The target was a PRC-barrel domain-containing protein from the DPANN group.

Target sequence, possibly a single domain: MLKIKKISEMIGMKVFTDSGEFFGEIEEANLLDNKIESWRMRVARESNVSSFLGGARGIIVPHQFVKSVGDVVIISKAAIPSASSEESDEII

Starting nanobody (VHH), numbered sequentially along the chain: QLQLVESGGGLVQAGGSLRLSCTASGSAYAMGWFRQGPGKEREFVAYINFRSGSTYYADSVKGRFTISRDNAKNTLYLQMNSLKSEDTAVYYCAAITKGDVYEYVWGKGTRVTVSS

The two are predicted to dock like this:
């Protein structure tokens, strides 16, 4: 059944990958013209993916990677940068 | 701002090969390829992390597609072999840039049509 979801209700919702990994939470929606284009997502410090982000606070994920919205938000794991980053980017 | 220009799309018979190119106007943390088939949502194909060199592939293309990079030309390639009709799509180059947060930048796409 289709349900209307308010953007204000999505702020703070927990985000998981489609592999079940906790990422963090929704911070903001970005519009392009009259459509949602992307979502700003803050990475949680306790998440296993936080080490992949090299000091960045999160990621702006294109809407196409949002798989489902229910009690939580599910995103495709492919939206998240590689686990193999070995440098901090905060100096740049 | 970062600009991405794709090329190499075209019409090819099933079982054939194509090589897509994407030239970036500046630096990216990672780059990849996504595609959108008729009536479908955009889906991940492959990407490469520029710092580690690690590559990642969707299961549907693993073993048939190879992503690679030419740092001197600032160009990303996708070698597509053993093409199937299911591979018909607009292929989009994407780049991940890093600031306070990571952000995606998209190319305009190049069309690949695989005829049976």
């Amino acid at each position: 059944m289709l349900k209307i979801k308010k953007i204000s209700e999505m702020i703070g919702m927990k985000v998981f990958t489609d592999s079940g990994e906790f990422f963090g939470e929704i911070e903001e929606a970005n519009l392009l013209d009259n459509k949602i284009e992307s979502w700003r997502m803050r990475v949680a410090r306790e998440s296993n993916v936080s080490s992949f982000l090299g000091g960045a606070r999160g990621i702006i994920v294109p809407h196409q990677f949002v798989k489902s919205v229910g009690d939580v938000v599910i995103i495709s794991k492919a939206a998240i940068p590689s686990a193999s980053s070995e440098e901090s980017d905060e100096i740049i | 701002q970062l600009q991405l220009v794709e090329s190499g799309g075209g019409l090819v018979q099933a079982g054939g090969s194509l090589r897509l190119s994407c030239t970036a106007s500046g630096s990216a943390y990672a780059m990849g390829w996504f595609r959108q088939g008729p009536g479908k949502e955009r889906e991940f194909v492959a990407y490469i992390n520029f710092r580690s060199g690690s590559t990642y592939y969707a299961d549907s293309v693993k073993g048939r597609f190879t992503i690679s990079r030419d740092n001197a030309k600032n160009t990303l390639y996708l070698q597509m072999n053993s093409l199937k009709s299911e591979d018909t799509a607009v292929y989009y180059c994407a780049a991940i840039t890093k600031g306070d947060v990571y952000e995606y930048v998209w190319g305009k796409g190049t069309r690949v049509t695989v005829s049976s």

All structures and effects on binding were computed by a prediction model, not measured.

## Candidate 1: Y29H+S54K+Y104Q

The starting design served as the template, the best design so far, and received Y29H+S54K+Y104Q. Binder Y29 had rested on target P81, and S54 had grazed target S84. Binder Y104 had covered target P62 and F65 and hydrogen-bonded to the A79 backbone. The result was a large loss of predicted affinity. The variant could not be placed reliably on the target and was dropped. Removing aromatic surface from nonpolar contacts was a plausible cause, although no mutation was isolated.

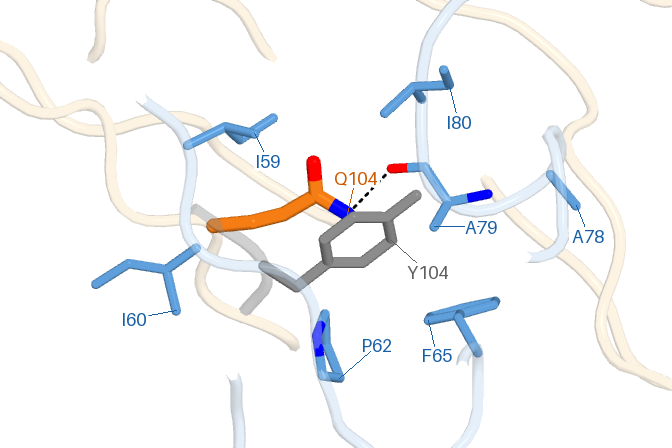
Y104Q near target P62, F65 and A79, with the old side chain in gray, the new one in orange and target residues in blue. In every panel, a dashed line is a polar contact in that particular model; the text follows the consensus of the predictions, so the two can differ.

## Candidate 2: D100M

D100M replaced a binder aspartate that lay against target R57, forming both a salt bridge and a backbone hydrogen bond with it. The mutation amounted to a downgrade in predicted binding, and no dependable complex emerged. Methionine retains the backbone groups but has no charge, so the lost pairing with arginine probably mattered.

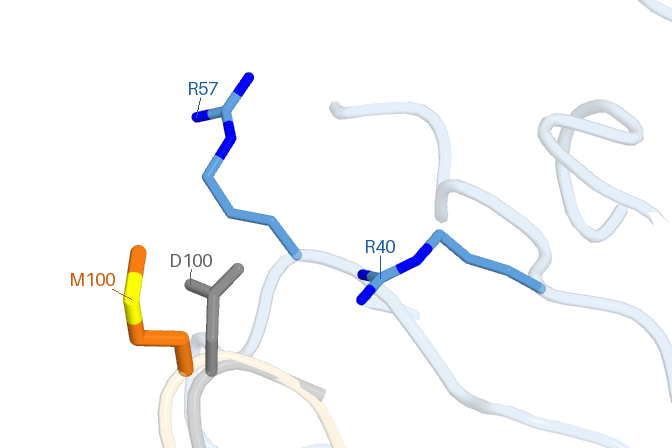
D100M beside target R40 and R57.

## Candidate 3: G99L

G99L added a side chain to a binder glycine that made only marginal contact with target A56. This variant was expected to bind far worse than the template, and its position on the target was uncertain. So faint a contact did not explain the loss. The loop may have needed a backbone conformation that favors glycine, or lacked room for leucine.

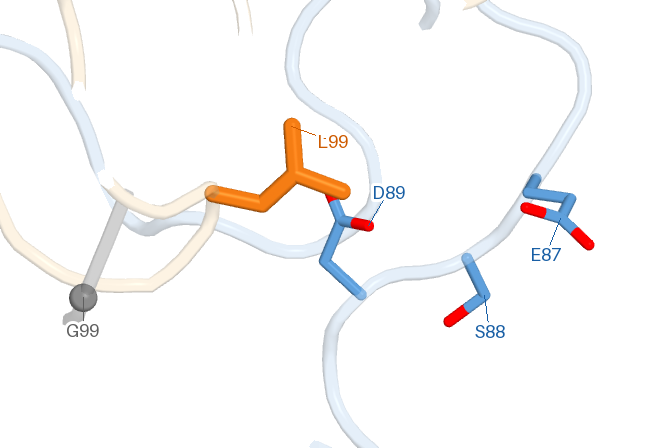
G99L laid onto the earlier design's pose, with target E87, S88 and D89.

## Candidate 4: Y104M

Y104M exchanged the binder tyrosine that contacted target P62, F65 and the A79 backbone for a flexible, nonpolar residue. According to the prediction, the variant bound far worse than the template. No well-defined binding mode remained. Hydrophobicity alone appeared insufficient here, perhaps because proline and phenylalanine pack better against a flat ring.

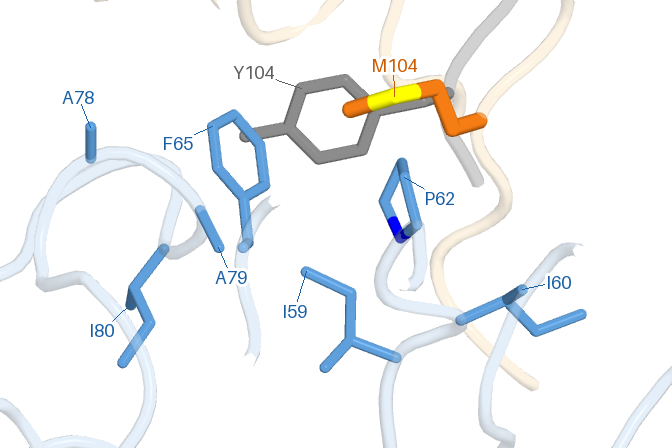
Y104M beside target P62, F65 and A79.

## Candidate 5: A30I+F50L+R51G

A30I+F50L+R51G altered binder positions with little direct involvement: A30 and F50 had no consistent partner, and R51 only brushed target I92. Predicted affinity fell, and the complex could not be modelled with confidence. The original contacts offered no explanation, though a change in the shape of the binder's own loops was possible.

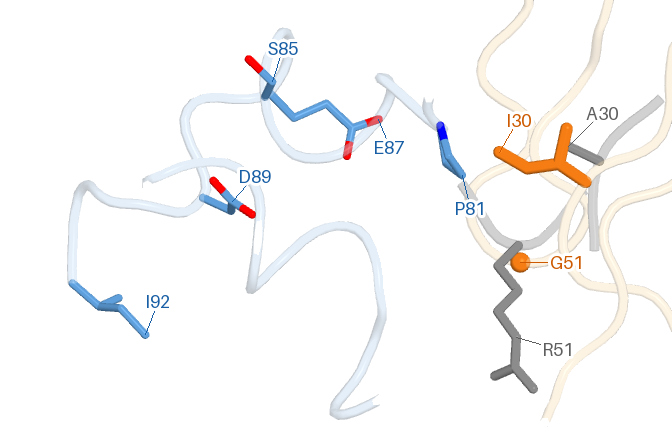
R51G and A30I, with target P81, S85 and I92.

## Candidate 6: Y104W

Y104W enlarged the binder ring that sat on target P62 and F65 and whose hydroxyl bonded to the A79 backbone. The mutation was roughly neutral for predicted binding, so the template kept tyrosine. Tryptophan preserved the packing but lost the hydrogen bond, while binder W106 gained one to target E37. Set beside Y104M, this suggested that a large aromatic ring mattered more than the hydroxyl, although the new bond may have offered some compensation.

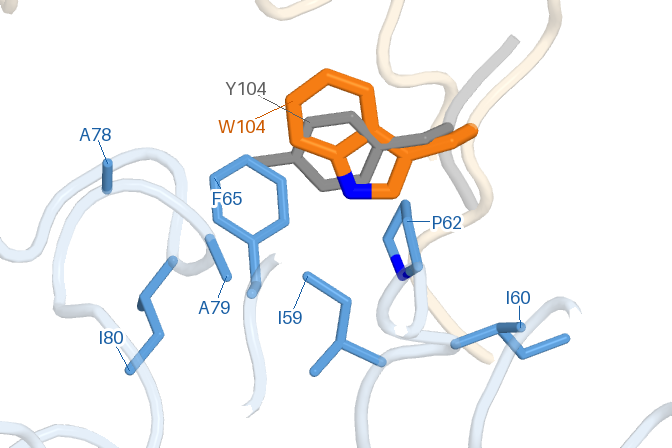
Y104W among target P62, F65 and A79.

## Candidate 7: E103S

E103S shortened and neutralized a binder side chain that leaned on target I60. This variant was predicted to bind about as well as the template and was not carried forward. Serine still contacted I60, implying that neither the charge nor the length of glutamate contributed much against this nonpolar residue.

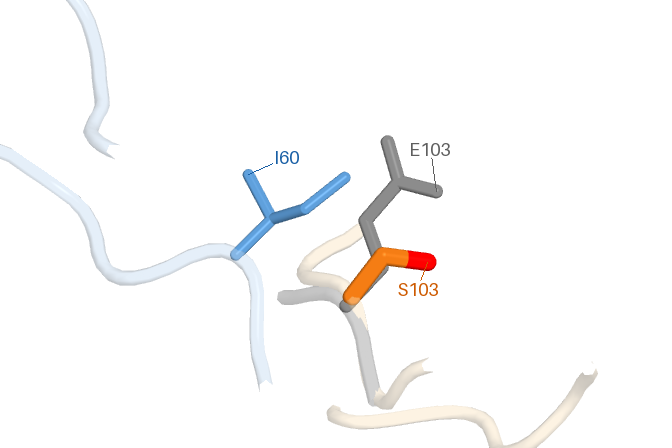
E103S next to target I60.

## Candidate 8: Y102V

Y102V replaced a binder tyrosine nestled among target L53, A56, I59 and P81. Its hydroxyl had bonded to the target L53 backbone, and its main chain had paired with target G58 and I60. In the prediction, the variant bound much like the template, which was retained.

Valine kept the main-chain pairing and the contacts with L53 and I59, but the binder shifted. Binder Y29 and I96 left target P81, Y29 reached target L53 and G54, and binder D100 gained a backbone bond to target G58. The tyrosine ring seemed dispensable while the pairing and some nonpolar packing survived.

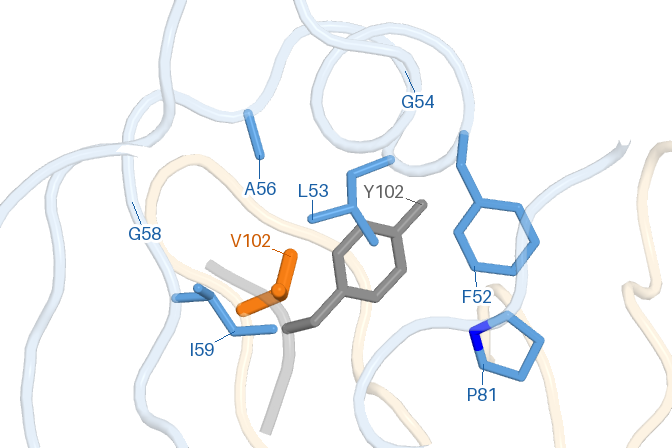
Y102V with target L53, A56, I59 and P81.

## Candidate 9: Y29R+Y47G+I96E

Y29R+Y47G+I96E changed binder Y29 and I96, both in contact with target P81, and binder Y47, which hydrogen-bonded to the target I80 backbone. Predicted affinity dropped sharply, and no reliable arrangement of the two proteins was found. Placing charges around a nonpolar proline and deleting a tyrosine side chain could each have been costly, but their effects could not be separated.

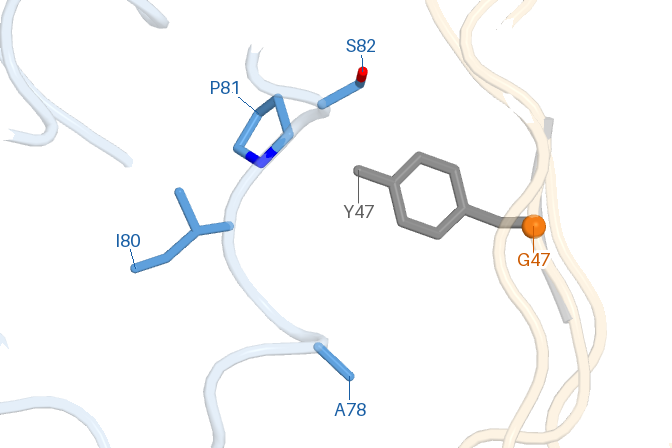
Y47G laid onto the earlier design's pose, with target A78, I80, P81 and S82.

## Candidate 10: Y29H+R51E+Y104H

Y29H+R51E+Y104H substituted the binder tyrosines facing target P81 (Y29) and target P62, F65 and A79 (Y104). It also reversed the charge of binder R51, which skimmed target I92. The combination was a major downgrade in modelled binding and left the binder's placement unresolved. Histidine may have been too small and polar at position 104, consistent with the tolerance of tryptophan, but the other mutations could also have contributed.

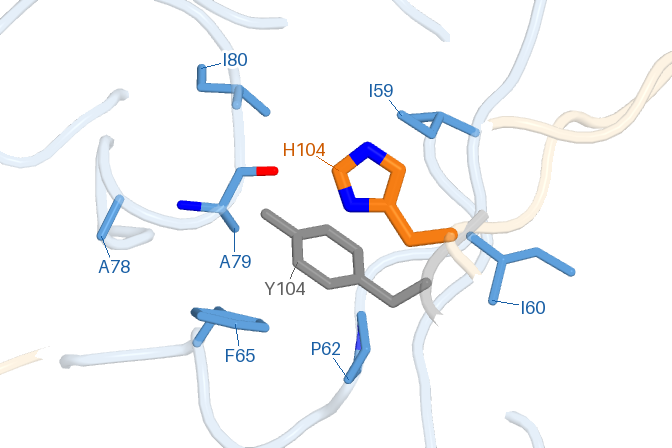
Y104H near target P62, F65 and A79.

## Candidate 11: Y102L

Y102L put leucine in place of the binder tyrosine that touched target L53, A56, I59 and P81 and bonded to the L53 backbone. This variant was predicted to bind better and became the template.

Leucine held on to target L53, A56 and I59 and to the main-chain bonds with G58 and I60, while giving up P81 and the hydroxyl bond. Binder Y29 gained contact with target L53 and hydrogen bonds to the F52 and G54 backbones, and binder R42 lost target Q64. Leucine probably suited this aliphatic patch by reaching farther than valine without the bulk of tyrosine.

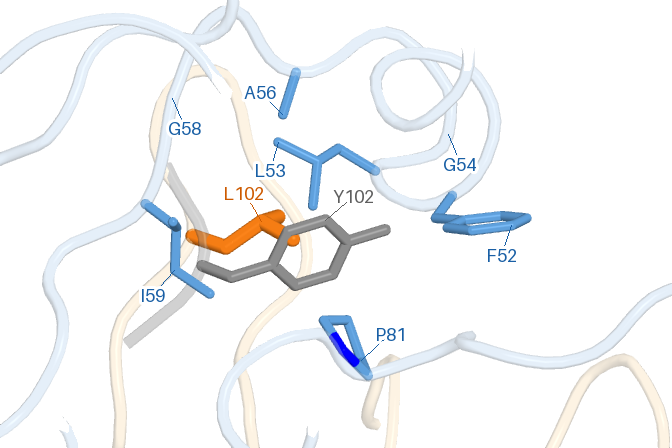
Y102L among target L53, A56, G58 and I59.

## Candidate 12: S54L

S54L was made on the Y102L template, in which binder S54 had no persistent target contact. According to the prediction, binding was about unchanged, and the mutation was not kept. Leucine only grazed target D89, an acidic residue that presumably offered it little nonpolar surface to bury.

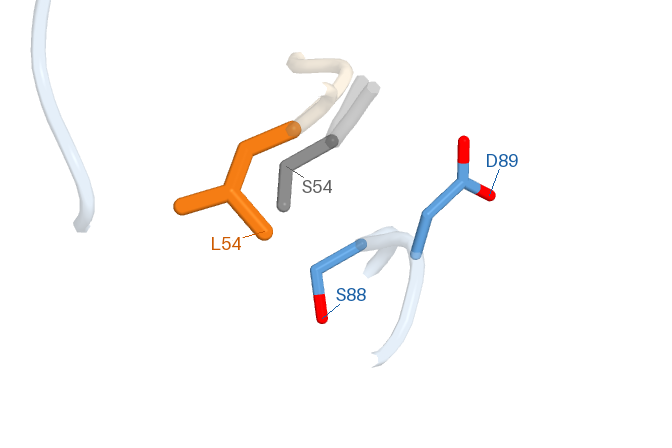
S54L near target S88 and D89, with the old binder laid onto the new pose.

## Candidate 13: A30G+N49D+S54K

A30G+N49D+S54K was applied to the same template. There, binder A30 touched target P81, binder N49 bonded to the P81 backbone and lay against target S82, and binder S54 had no regular partner. The result was a gain in predicted affinity, and all three mutations joined Y102L in the template.

Binder D49 touched target S82 and hydrogen-bonded to its backbone, G30 made no lasting contact, and K54 sat near the similarly charged target K77. Binder R51 gained a bond to the target F52 backbone and L102 reached target P81, while Y29 lost its links to target F52, L53 and G54. Aspartate is a good acceptor for backbone amides and may have helped reseat this segment, whereas the lysine pairing looked unfavorable. No single mutation could be credited.

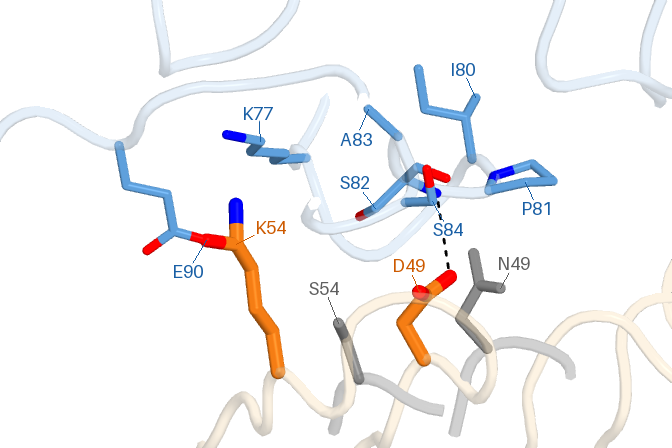
N49D and S54K, with target K77, P81 and S82.

## Candidate 14: D49A

D49A removed the binder carboxylate that rested against target S82 and bonded to its backbone. The mutation was a severe downgrade in predicted binding. Alanine made no stable contact, binder R51 lost its bond to target F52, and binder K54 no longer lay near target K77. This single change supported a role for D49 in holding the target backbone and perhaps in positioning R51.

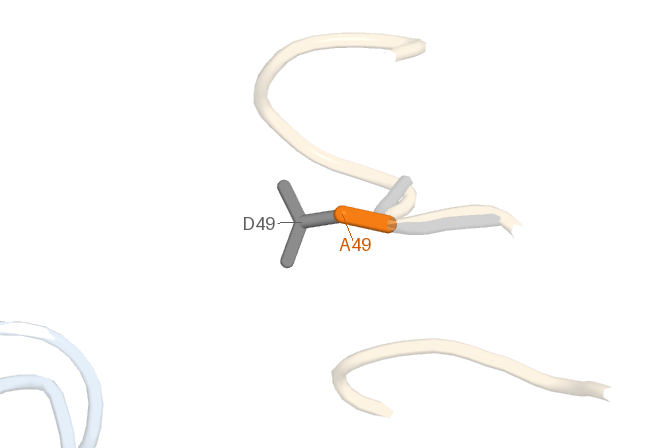
D49A, with the old binder laid onto the new pose and no target residue near enough to be drawn.

## Candidate 15: D49N+R51G+K54S

D49N+R51G+K54S restored two starting residues and removed an arginine. Binder D49 had bonded to target S82, and K54 had neighbored target K77. Binder R51 had packed against target F52 and bonded to the F52 and S82 backbones. This variant was expected to bind worse than the template. N49 only brushed target P81 and S82, and G51 and S54 had no consistent partners. The lost hydrogen bonds probably outweighed any relief of charge repulsion.

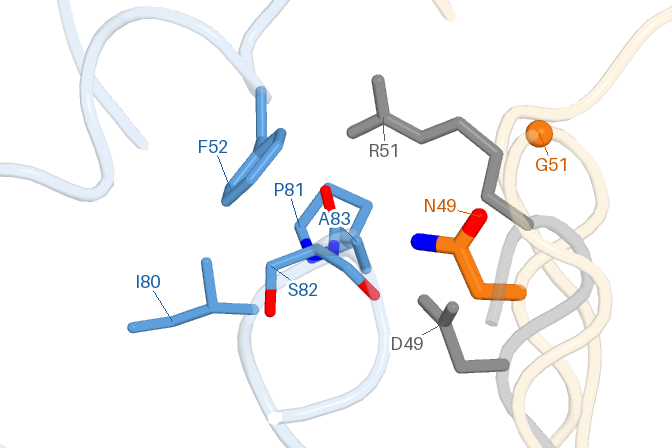
D49N and R51G, with target F52, P81 and S82.

## Candidate 16: Y29M+R51Y+V101Y

Y29M+R51Y+V101Y changed the binder residues contacting target P81 (Y29), F52 and S82 (R51), and R40, I59 and I60 (V101). According to the prediction, the variant bound worse than the template.

Y101 kept the valine's partners, added target E27, R57 and G58, and hydrogen-bonded to E27. However, M29 scarcely reached target F52, Y51 had no steady partner, and binder K54 moved away from target K77. Losses at positions 29 and 51 may have outweighed the broader contact at 101, whose own effect remained unknown.

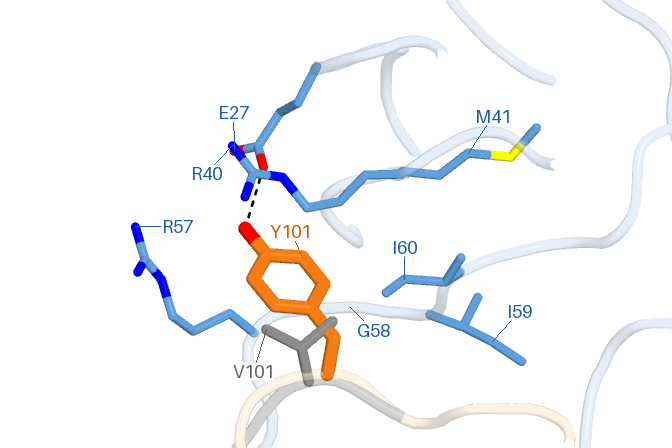
V101Y among target E27, R40, R57 and I60.

## Candidate 17: Y47F

Y47F removed the hydroxyl from binder Y47, which lay against target A78 in this template. A large loss of predicted affinity followed. The binder shifted, bringing F47 onto target F52 and P81. Binder F44 and V101 gained target A78 and R57, respectively, but Y29 and L102 lost target P81, and D49 lost its packing against target S82. The hydroxyl may have helped orient the ring, though it showed no hydrogen bond to the target in this template, so the contacts explained the loss only in part.

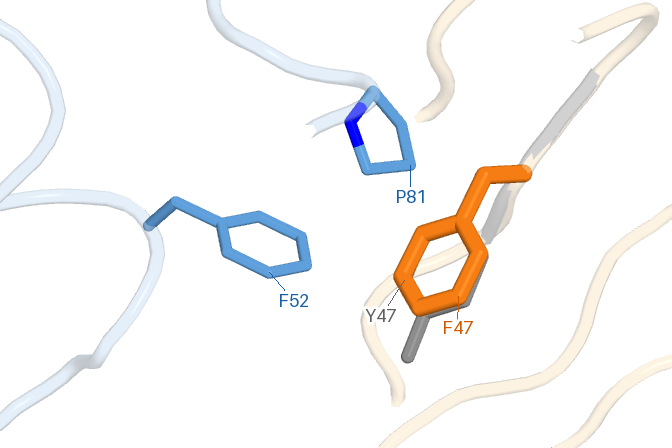
Y47F near target F52 and P81, with the old binder laid onto the new pose.

## Candidate 18: I96L

I96L moved the branch point of a binder side chain that touched target P81. The mutation was an upgrade in predicted binding and was kept. Leucine retained P81 and also reached target I59, while binder R51 gained contact with target A83. With size and polarity unchanged, a better shape for bridging two nonpolar residues was the likely reason.

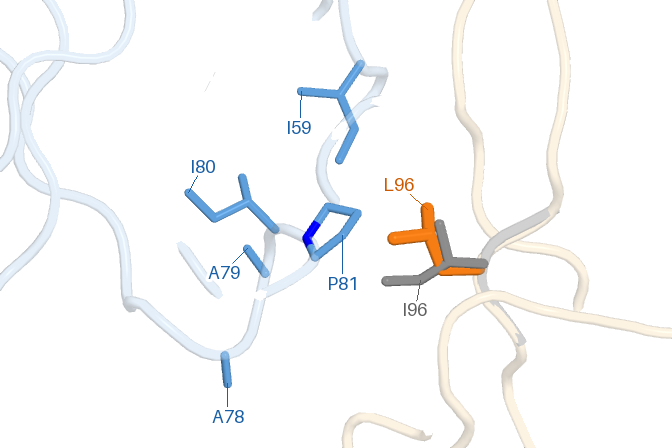
I96L with target I59, A79 and P81.

## Final design

The best design carried A30G+N49D+S54K+I96L+Y102L. Its interface was modelled with confidence, and it was predicted to bind far better than the starting nanobody.

Final sequence: QLQLVESGGGLVQAGGSLRLSCTASGSAYGMGWFRQGPGKEREFVAYIDFRSGKTYYADSVKGRFTISRDNAKNTLYLQMNSLKSEDTAVYYCAALTKGDVLEYVWGKGTRVTVSS

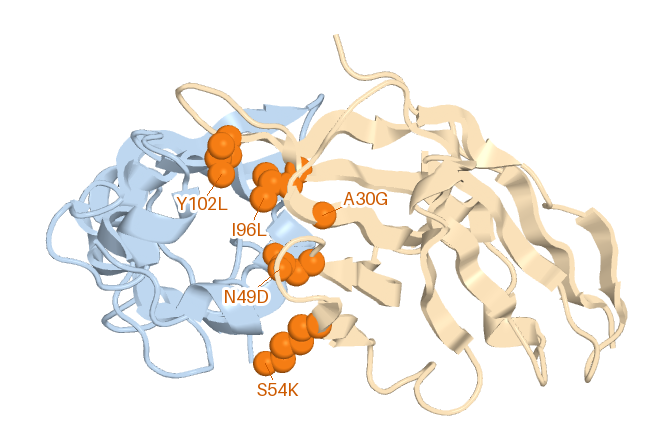
The whole final complex, with the target in pale blue, the binder in pale orange and side chains that differ from the start as orange spheres.

## What the predictions favored

The predictions favored a binder loop that paired its backbone with target R57, G58 and I60, supported by well-fitted nonpolar side chains. Leucine was the best residue tried at binder positions 96 and 102, which together covered target L53, A56, I59 and P81. Binder position 104 called for a large aromatic, tyrosine or tryptophan, over target P62 and F65.

Around this core, the favored polar contacts were binder D100 with target R57, binder D49 with the target S82 backbone and, less certainly, binder R51 with the target F52 backbone. Glycine at binder position 99 and tyrosine at 47 were best retained, whereas positions 54 and 103 tolerated the single substitutions tried.

The predictions argued against removing the ring at binder position 104, the hydroxyl at 47 or the carboxylates at 49 and 100, and against adding bulk at 99. Replacing binder Y29 and placing charges against target P81 also looked unfavorable, though that evidence came only from combined mutations.